Side-chain swaps in a minibinder against a putative aldolase

The target is the putative 4-hydroxy-4-methyl-2-oxoglutarate aldolase from Halalkalibacterium halodurans.

Target sequence: MSQAEIDFITQFRTIPTTCISDALDGLTNLTSTIKPLNENDQVVGPARTVQVASGDNLAVLKAMYEASPGDVIVIDAKGDCTRAIAGDFVLGMAKTLGIAGFVVDGAIRDIRASKALNFPIFCRGTTIAASKKTGIGNINVPISCGGVPIRPGDLIVGDADGVTVIPKGQEENVLQKAKKKQADDEARERAISDNVMAIRAYLEKMIHPS

Starting binder sequence: SAKETFRTLLEDLLRLAEEQGIKDLAEIVREVLAKGINDIEVKAMLVQLHGNAKTRGGKIDRHAAESFKRFFERWRRENQ

Computed backbone of the complex, before any changes:
């Protein structure tokens, strides 16, 4: 992780994924079925990518071993929810290592214990069976996760609405656009929220474009 | 700026640590602020610790704070 990356992380933590998505024209949002385990979970960090072998999580452990504090482990399990990629033990180790969170195109298990960790986890759901640790898999390679191509070092941002991806190299431009969108949204909200007349005027303007 | 955003984050984390009686963390955050420590891994762990607290109504995760304390004590010895 570089100084520039931590500077972006610090700033993007204050920006909703919806504003970031608008800055990226909605093109890099993971499928809506990948959701935070705890509604209030938030993650911002560079992608450390993992492509697992079918029903196997050995590559996840390898990625965790190589991870730096603040990395987000992004796991392509191809949407396979027949075996859990991680339970509370693996997630607890990731938390202790200072990993920022997990984004899993697949399932996890031990949901009550995993929620109690307060470690950010975005996944398709939960399942009962454990993964094996016998496959090879790949780490630090381009992957597809939730239908989005993700390269190592792409910036991952997740909140209650889902997960979006900022391609490496686009961070400054996206940051400026997302901040502007956020400021514009807040200004509009101050101008018209809780005011029936202002709301009606806004709606009329929107449905009758000049 | 990124620099002002990080300073504000640390000041908030310090306030939370003091309010919650987590003295070791408060001392470390004061040291980071006073010495202008800019180590990337130290910063990343503090950003994570603060971010986790914000998603929990300001409640600092004491396990994470202890893990950070152990990390920082090792870092300090190695960076004398």
């Amino acid at each position: 992780m570089s100084q520039a990356e931590i500077d972006f992380i610090t700033q993007f933590r204050t920006i909703p994924t919806t504003c970031i998505s608008d800055a990226l024209d909605g093109l890099t949002n993971l499928t809506s079925t990948i959701k935070p385990l705890n509604e209030n979970d938030q993650v911002v960090g560079p992608a450390r990518t993992v492509q697992v072998a079918s029903g196997d999580n050995l590559a996840v452990l390898k990625a965790m071993y190589e991870a730096s504090p603040g990395d987000v482990i992004v796991i392509d399990a191809k949407g396979d929810c027949t075996r859990a990629i991680a339970g509370d033990f693996v997630l607890g180790m990731a938390k202790t290592l200072g990993i920022a969170g997990f984004v899993v195109d697949g399932a996890i298990r031990d949901i009550r214990a995993s929620k109690a960790l307060n470690f950010p986890i975005f996944c398709r759901g939960t399942t009962i069976a454990a993964s094996k640790k016998t496959g090879i898999g790949n780490i630090n390679v381009p992957i597809s996760c939730g239908g989005v191509p993700i390269r190592p070092g792409d910036l991952i941002v997740g909140d209650a609405d889902g997960v979006t991806v900022i391609p490496k190299g686009q961070e400054e431009n996206v940051l400026q656009k997302a901040k502007k969108k956020q400021a514009d949204d807040e200004a509009r909200e101050r101008a018209i929220s809780d005011n029936v007349m202002a709301i009606r005027a806004y709606l009329e303007k929107m449905i009758h474009p000049s | 700026s990124a620099k002002e955003t990080f300073r504000t984050l640390l000041e908030d984390l310090l306030r939370l640590a003091e309010e919650q009686g987590i003295k070791d963390l408060a001392e470390i955050v004061r040291e980071v602020l006073a010495k202008g420590i800019n180590d990337i891994e130290v910063k990343a762990m503090l950003v994570q610790l603060h971010g986790n607290a914000k998603t929990r109504g300001g409640k600092i995760d004491r396990h994470a704070a202890e893990s950070f304390k152990r990390f920082f004590e090792r870092w300090r010895r190695e960076n004398q």

All structures and binding outcomes here are computed, not measured.

Q: With the starting binder as the reference, what do T5R, I40L and E78R do together?

A: Predicted affinity rises sharply, and this variant becomes the reference. In binder helix 1, T5 rested against target T10, whereas the longer, positive R5 forms a salt bridge with target D7 and touches Q11. Binder K43 gives up its own bridge to D7. In helix 3, L40 keeps target S2 and Q3 and trades M1 for hydrophobic I6. Position 78, in helix 4, makes no steady contact either way. The first two swaps are the likelier contributors, but neither is isolated.

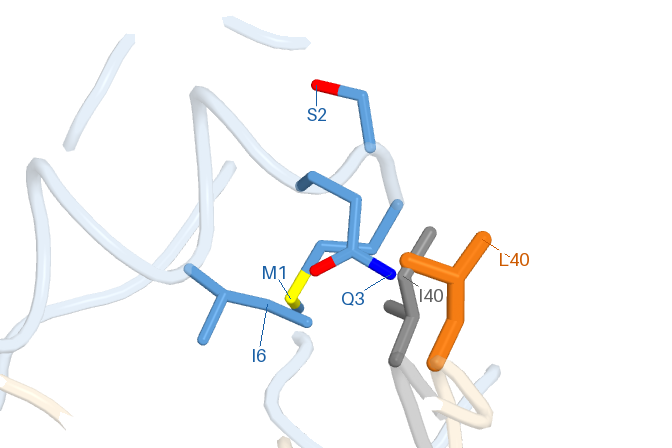
I40L beside target M1, S2, Q3 and I6, with the old side chain gray, the new one orange and target residues blue. Only one of the repeated predictions is pictured each time, with dashes for its possible hydrogen bonds; the discussion ignores those that don't recur across predictions.

Q: How does N38V, in a binder loop, fare?

A: It ranks lower. The backbone hydrogen bond from position 38 to target Q3 disappears, and binder K43 leaves target I6. A branched, nonpolar valine may suit this loop less well than a small polar residue.

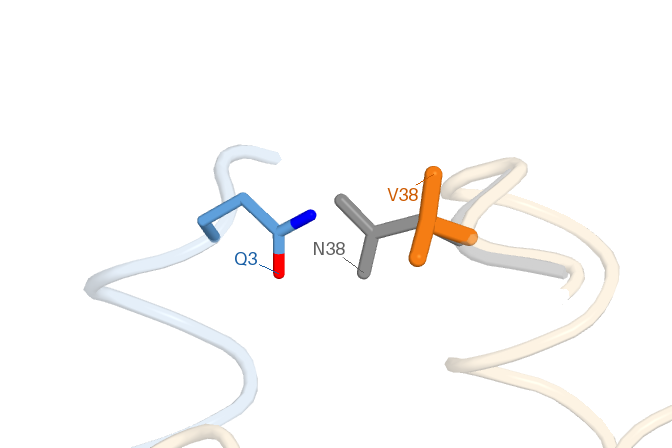
N38V beside target Q3.

Q: What follows from pairing L40K with Q48N in helix 3?

A: Predicted affinity falls. K40 meets the same target residues as leucine but brings a charge near hydrophobic I6. N48 hydrogen-bonds to target R13 instead of the I99 backbone, while binder G51 loses its bond to R13. Either swap could be responsible.

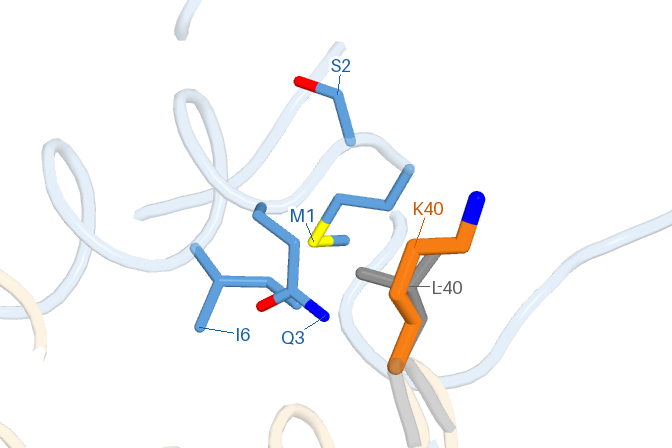
L40K with target M1, S2, Q3 and I6.

Q: What about N38S, E41K and T55A?

A: The ranking barely moves, so the reference stays. In helix 3, K41 still touches target P69 and A55 still touches target Q42. S38 loses hold of target Q3, suggesting that the lost bond alone does not explain the valine result.

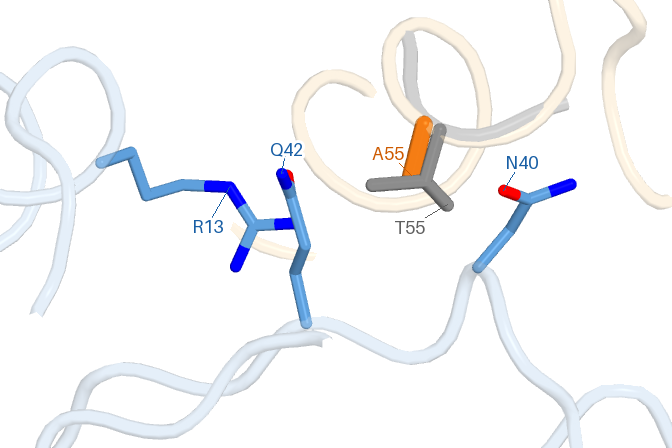
T55A near target R13, N40 and Q42.

Q: How does the binder respond to Q48Y and N52S in helix 3?

A: It ranks far lower. In the reference, Q48 bonds to the backbone of target I99 and lies against A100, while N52 only grazes target R13 and P120. Tyrosine may be too bulky here, but the variant cannot be placed reliably, so its contacts are unknown.

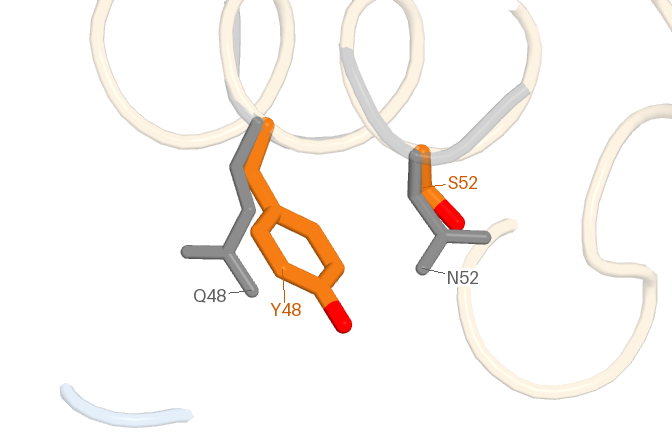
Q48Y and N52S, with the reference binder laid onto the variant's pose.

Q: What does Q48N do alone?

A: Predicted affinity rises slightly, and the swap joins the reference. The shorter amide stays against target A100 but loses the bond to I99, so the contacts do not explain the gain. The result does point to L40K as the liability in the earlier pair.

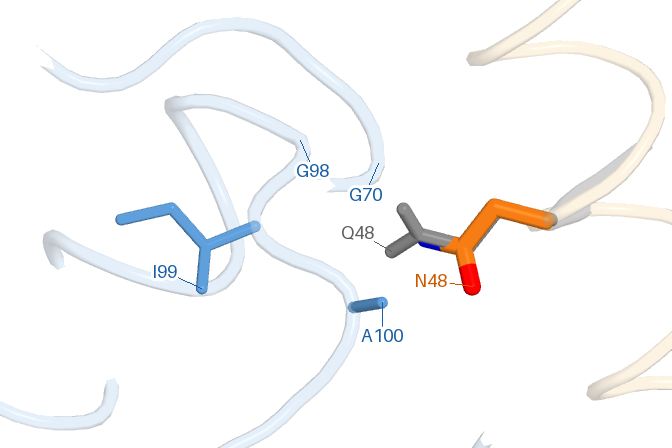
Q48N among target G70, G98, I99 and A100.

Q: Where does A64S, in helix 4, rank?

A: About level with the reference, and it is not kept. Alanine and serine both merely brush target K95, and new contacts from binder H63 to target K95 and T96 bring no evident benefit.

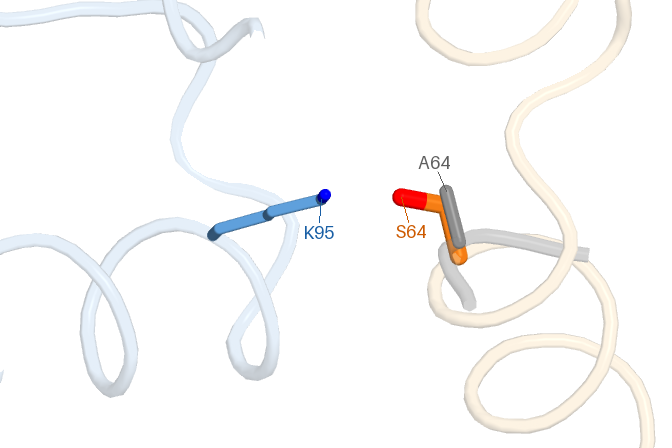
A64S beside target K95.

Q: What happens with R5K and L40P?

A: Predicted affinity falls steeply, and no dependable pose emerges. Lysine keeps the charge that paired R5 with target D7, though with less reach. Proline removes the leucine that met target S2, Q3 and I6, and it constrains the helix backbone. It seems the harsher change, but the two are not separated.

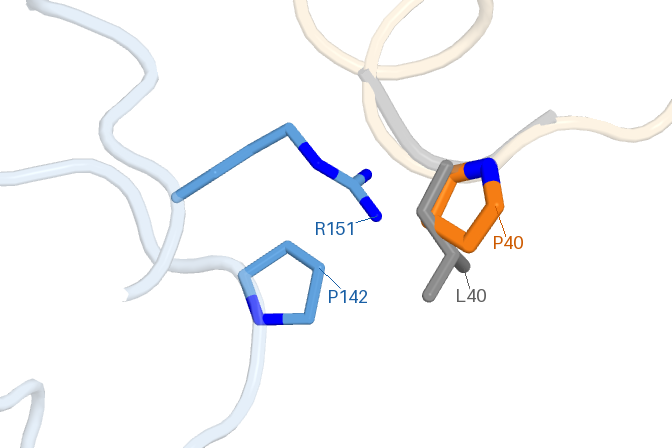
L40P with target P142 and R151, the reference binder laid onto the variant's pose.

Q: And if L40P comes with K43Q and T55A, all in helix 3?

A: This variant ranks lower than the reference. P40 only skims target M1 and I6. Q43 keeps target I6 but lacks the lysine's hydrogen bond to Q3, while A55 retains target Q42. A looser hold on the target's N-terminal end is a plausible cause.

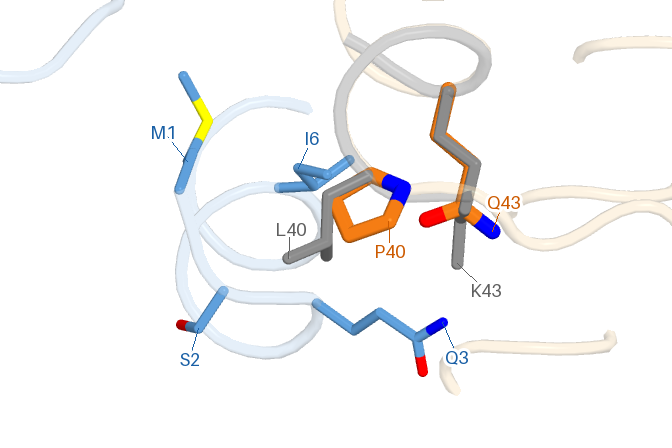
L40P and K43Q with target M1, S2, Q3 and I6.

Q: What is the effect of R56Q in helix 3?

A: Predicted affinity is essentially unchanged, and the reference stands. Glutamine lies against target N118 as arginine did, so the charge appears dispensable. Binder N52 loses its bond to the N118 backbone at no apparent cost.

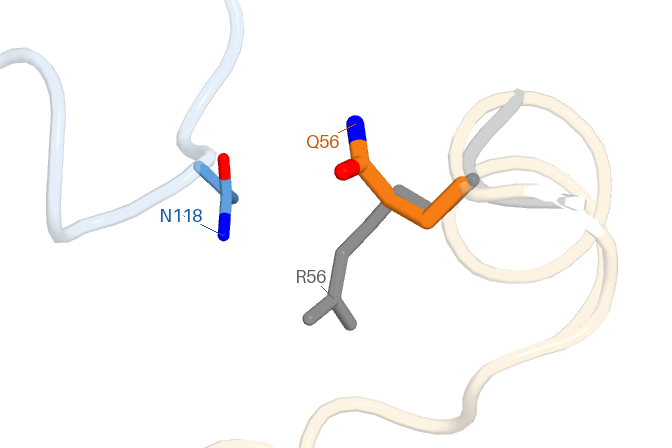
R56Q beside target N118.

Q: How do E41D, K43F and T55N perform together?

A: They rank far lower. D41 keeps target P69, but N55 barely reaches target Q42 and its neighbors. F43 touches target I6, yet its ring cannot replace the lysine's hydrogen bond to Q3, and binder N38 loses its Q3 bond too. Losing both bonds may matter most, although no single swap can be blamed.

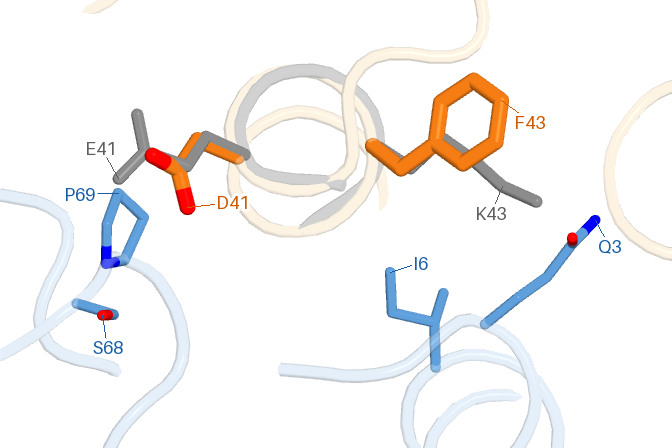
K43F and E41D with target Q3, I6, S68 and P69.

Q: What does E41K do by itself?

A: The ranking holds steady, and the reference keeps glutamate. Both side chains lean on target P69, probably through their hydrocarbon stems, which would explain why reversing the charge matters little.

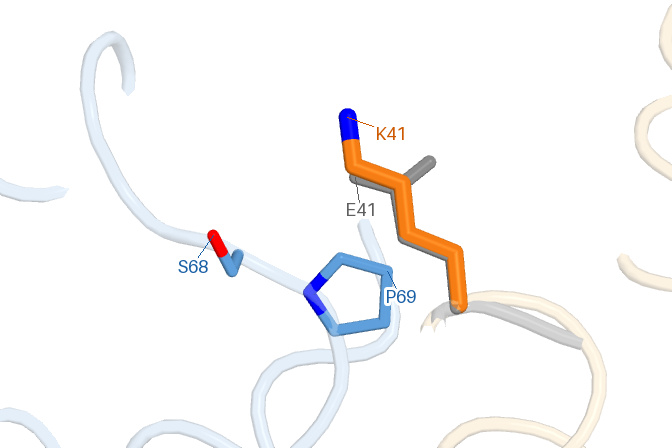
E41K near target S68 and P69.

Q: What comes of L40E, T55N and the helix 4 swap S67A?

A: A large fall in predicted affinity, with a pose too uncertain to interpret. In the reference, L40 meets target S2, Q3 and I6, T55 meets target Q42, and S67 grazes target T96. A charge near I6 is again suspect, but T55N also appeared in another variant that ranked far lower.

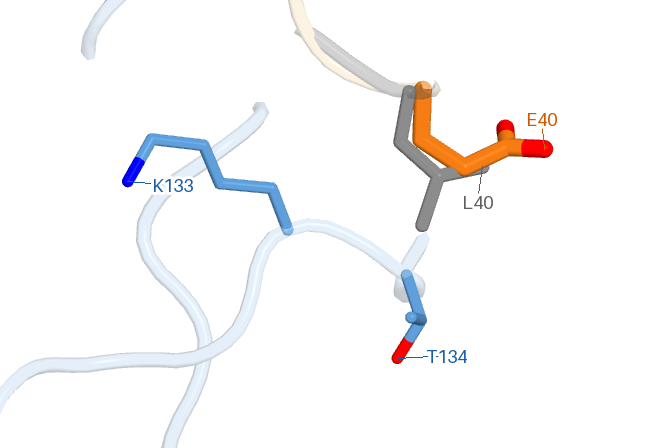
L40E with target K133 and T134, the reference binder laid onto the variant's pose.

Q: How does E41K fare alongside M45W in helix 3?

A: Predicted affinity rises, and both swaps enter the reference. M45 touched only target P69, while the broad tryptophan ring also covers T96, L97 and G98. K41 stays on P69, and binder N52 shifts its hydrogen bond from target N118 to R13. Since E41K alone was neutral, the wider packing of W45 probably supplies the gain.

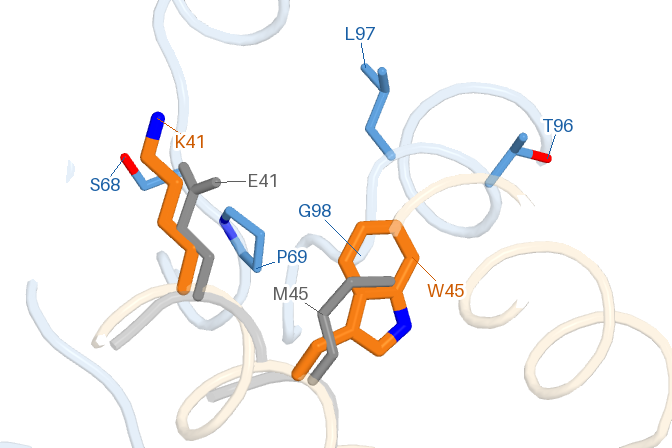
M45W and E41K with target S68, P69, T96, L97 and G98.

Q: What does N38S do on its own?

A: It ranks about the same and is not carried forward. Serine preserves the backbone hydrogen bond to target Q3 here, consistent with this loop accepting small polar residues.

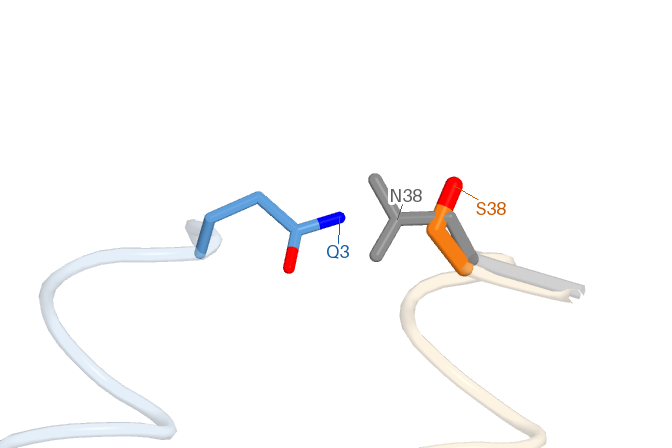
N38S beside target Q3.

Q: What results from L40Y with N48H?

A: Predicted affinity falls a long way. Y40 still reaches target S2, Q3 and I6, and H48 touches target G98 as well as A100. However, binder N38 and K43 both lose their hydrogen bonds to target Q3. One or both larger rings may push the binder out of position.

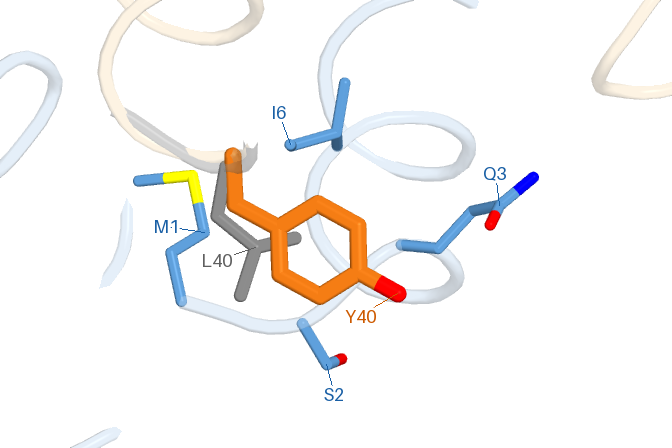
L40Y with target M1, S2, Q3 and I6.

The best design overall carries T5R, I40L, E41K, M45W, Q48N and E78R. It ranks far higher than the start, and its interface is predicted with confidence.

Final binder sequence: SAKERFRTLLEDLLRLAEEQGIKDLAEIVREVLAKGINDLKVKAWLVNLHGNAKTRGGKIDRHAAESFKRFFERWRRRNQ

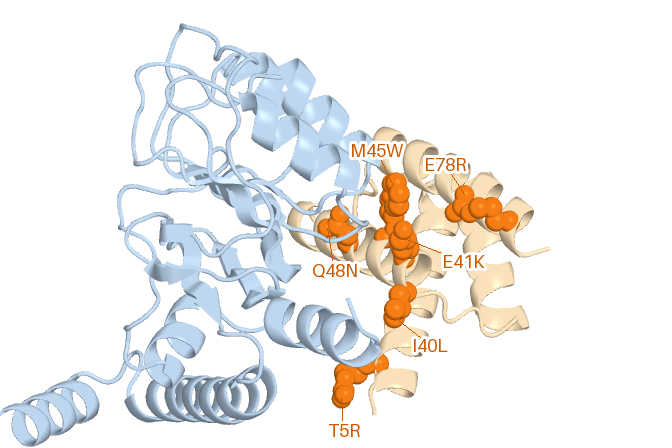
The final complex, with the target pale blue, the binder pale orange and side chains that differ from the start as orange spheres.

The predictions favor a binder whose helix 3 spans two patches of this target. At the target's N-terminal helix, they favor leucine at binder position 40 against I6, lysine at 43 bonding to Q3, and arginine at 5 pairing with D7, though this evidence comes from combined swaps. At the patch formed by target P69 and T96 to A100, they favor a broad tryptophan at binder position 45 and, slightly, a compact asparagine at 48.

Binder position 38 accepts asparagine or serine, 41 accepts either charge, and the swaps at 56 and 64 make little difference. The predictions argue against valine at 38. With less certainty about individual blame, they also disfavor charged residues, proline or tyrosine at 40, replacing the lysine at 43, aromatic rings at 48, and asparagine at 55.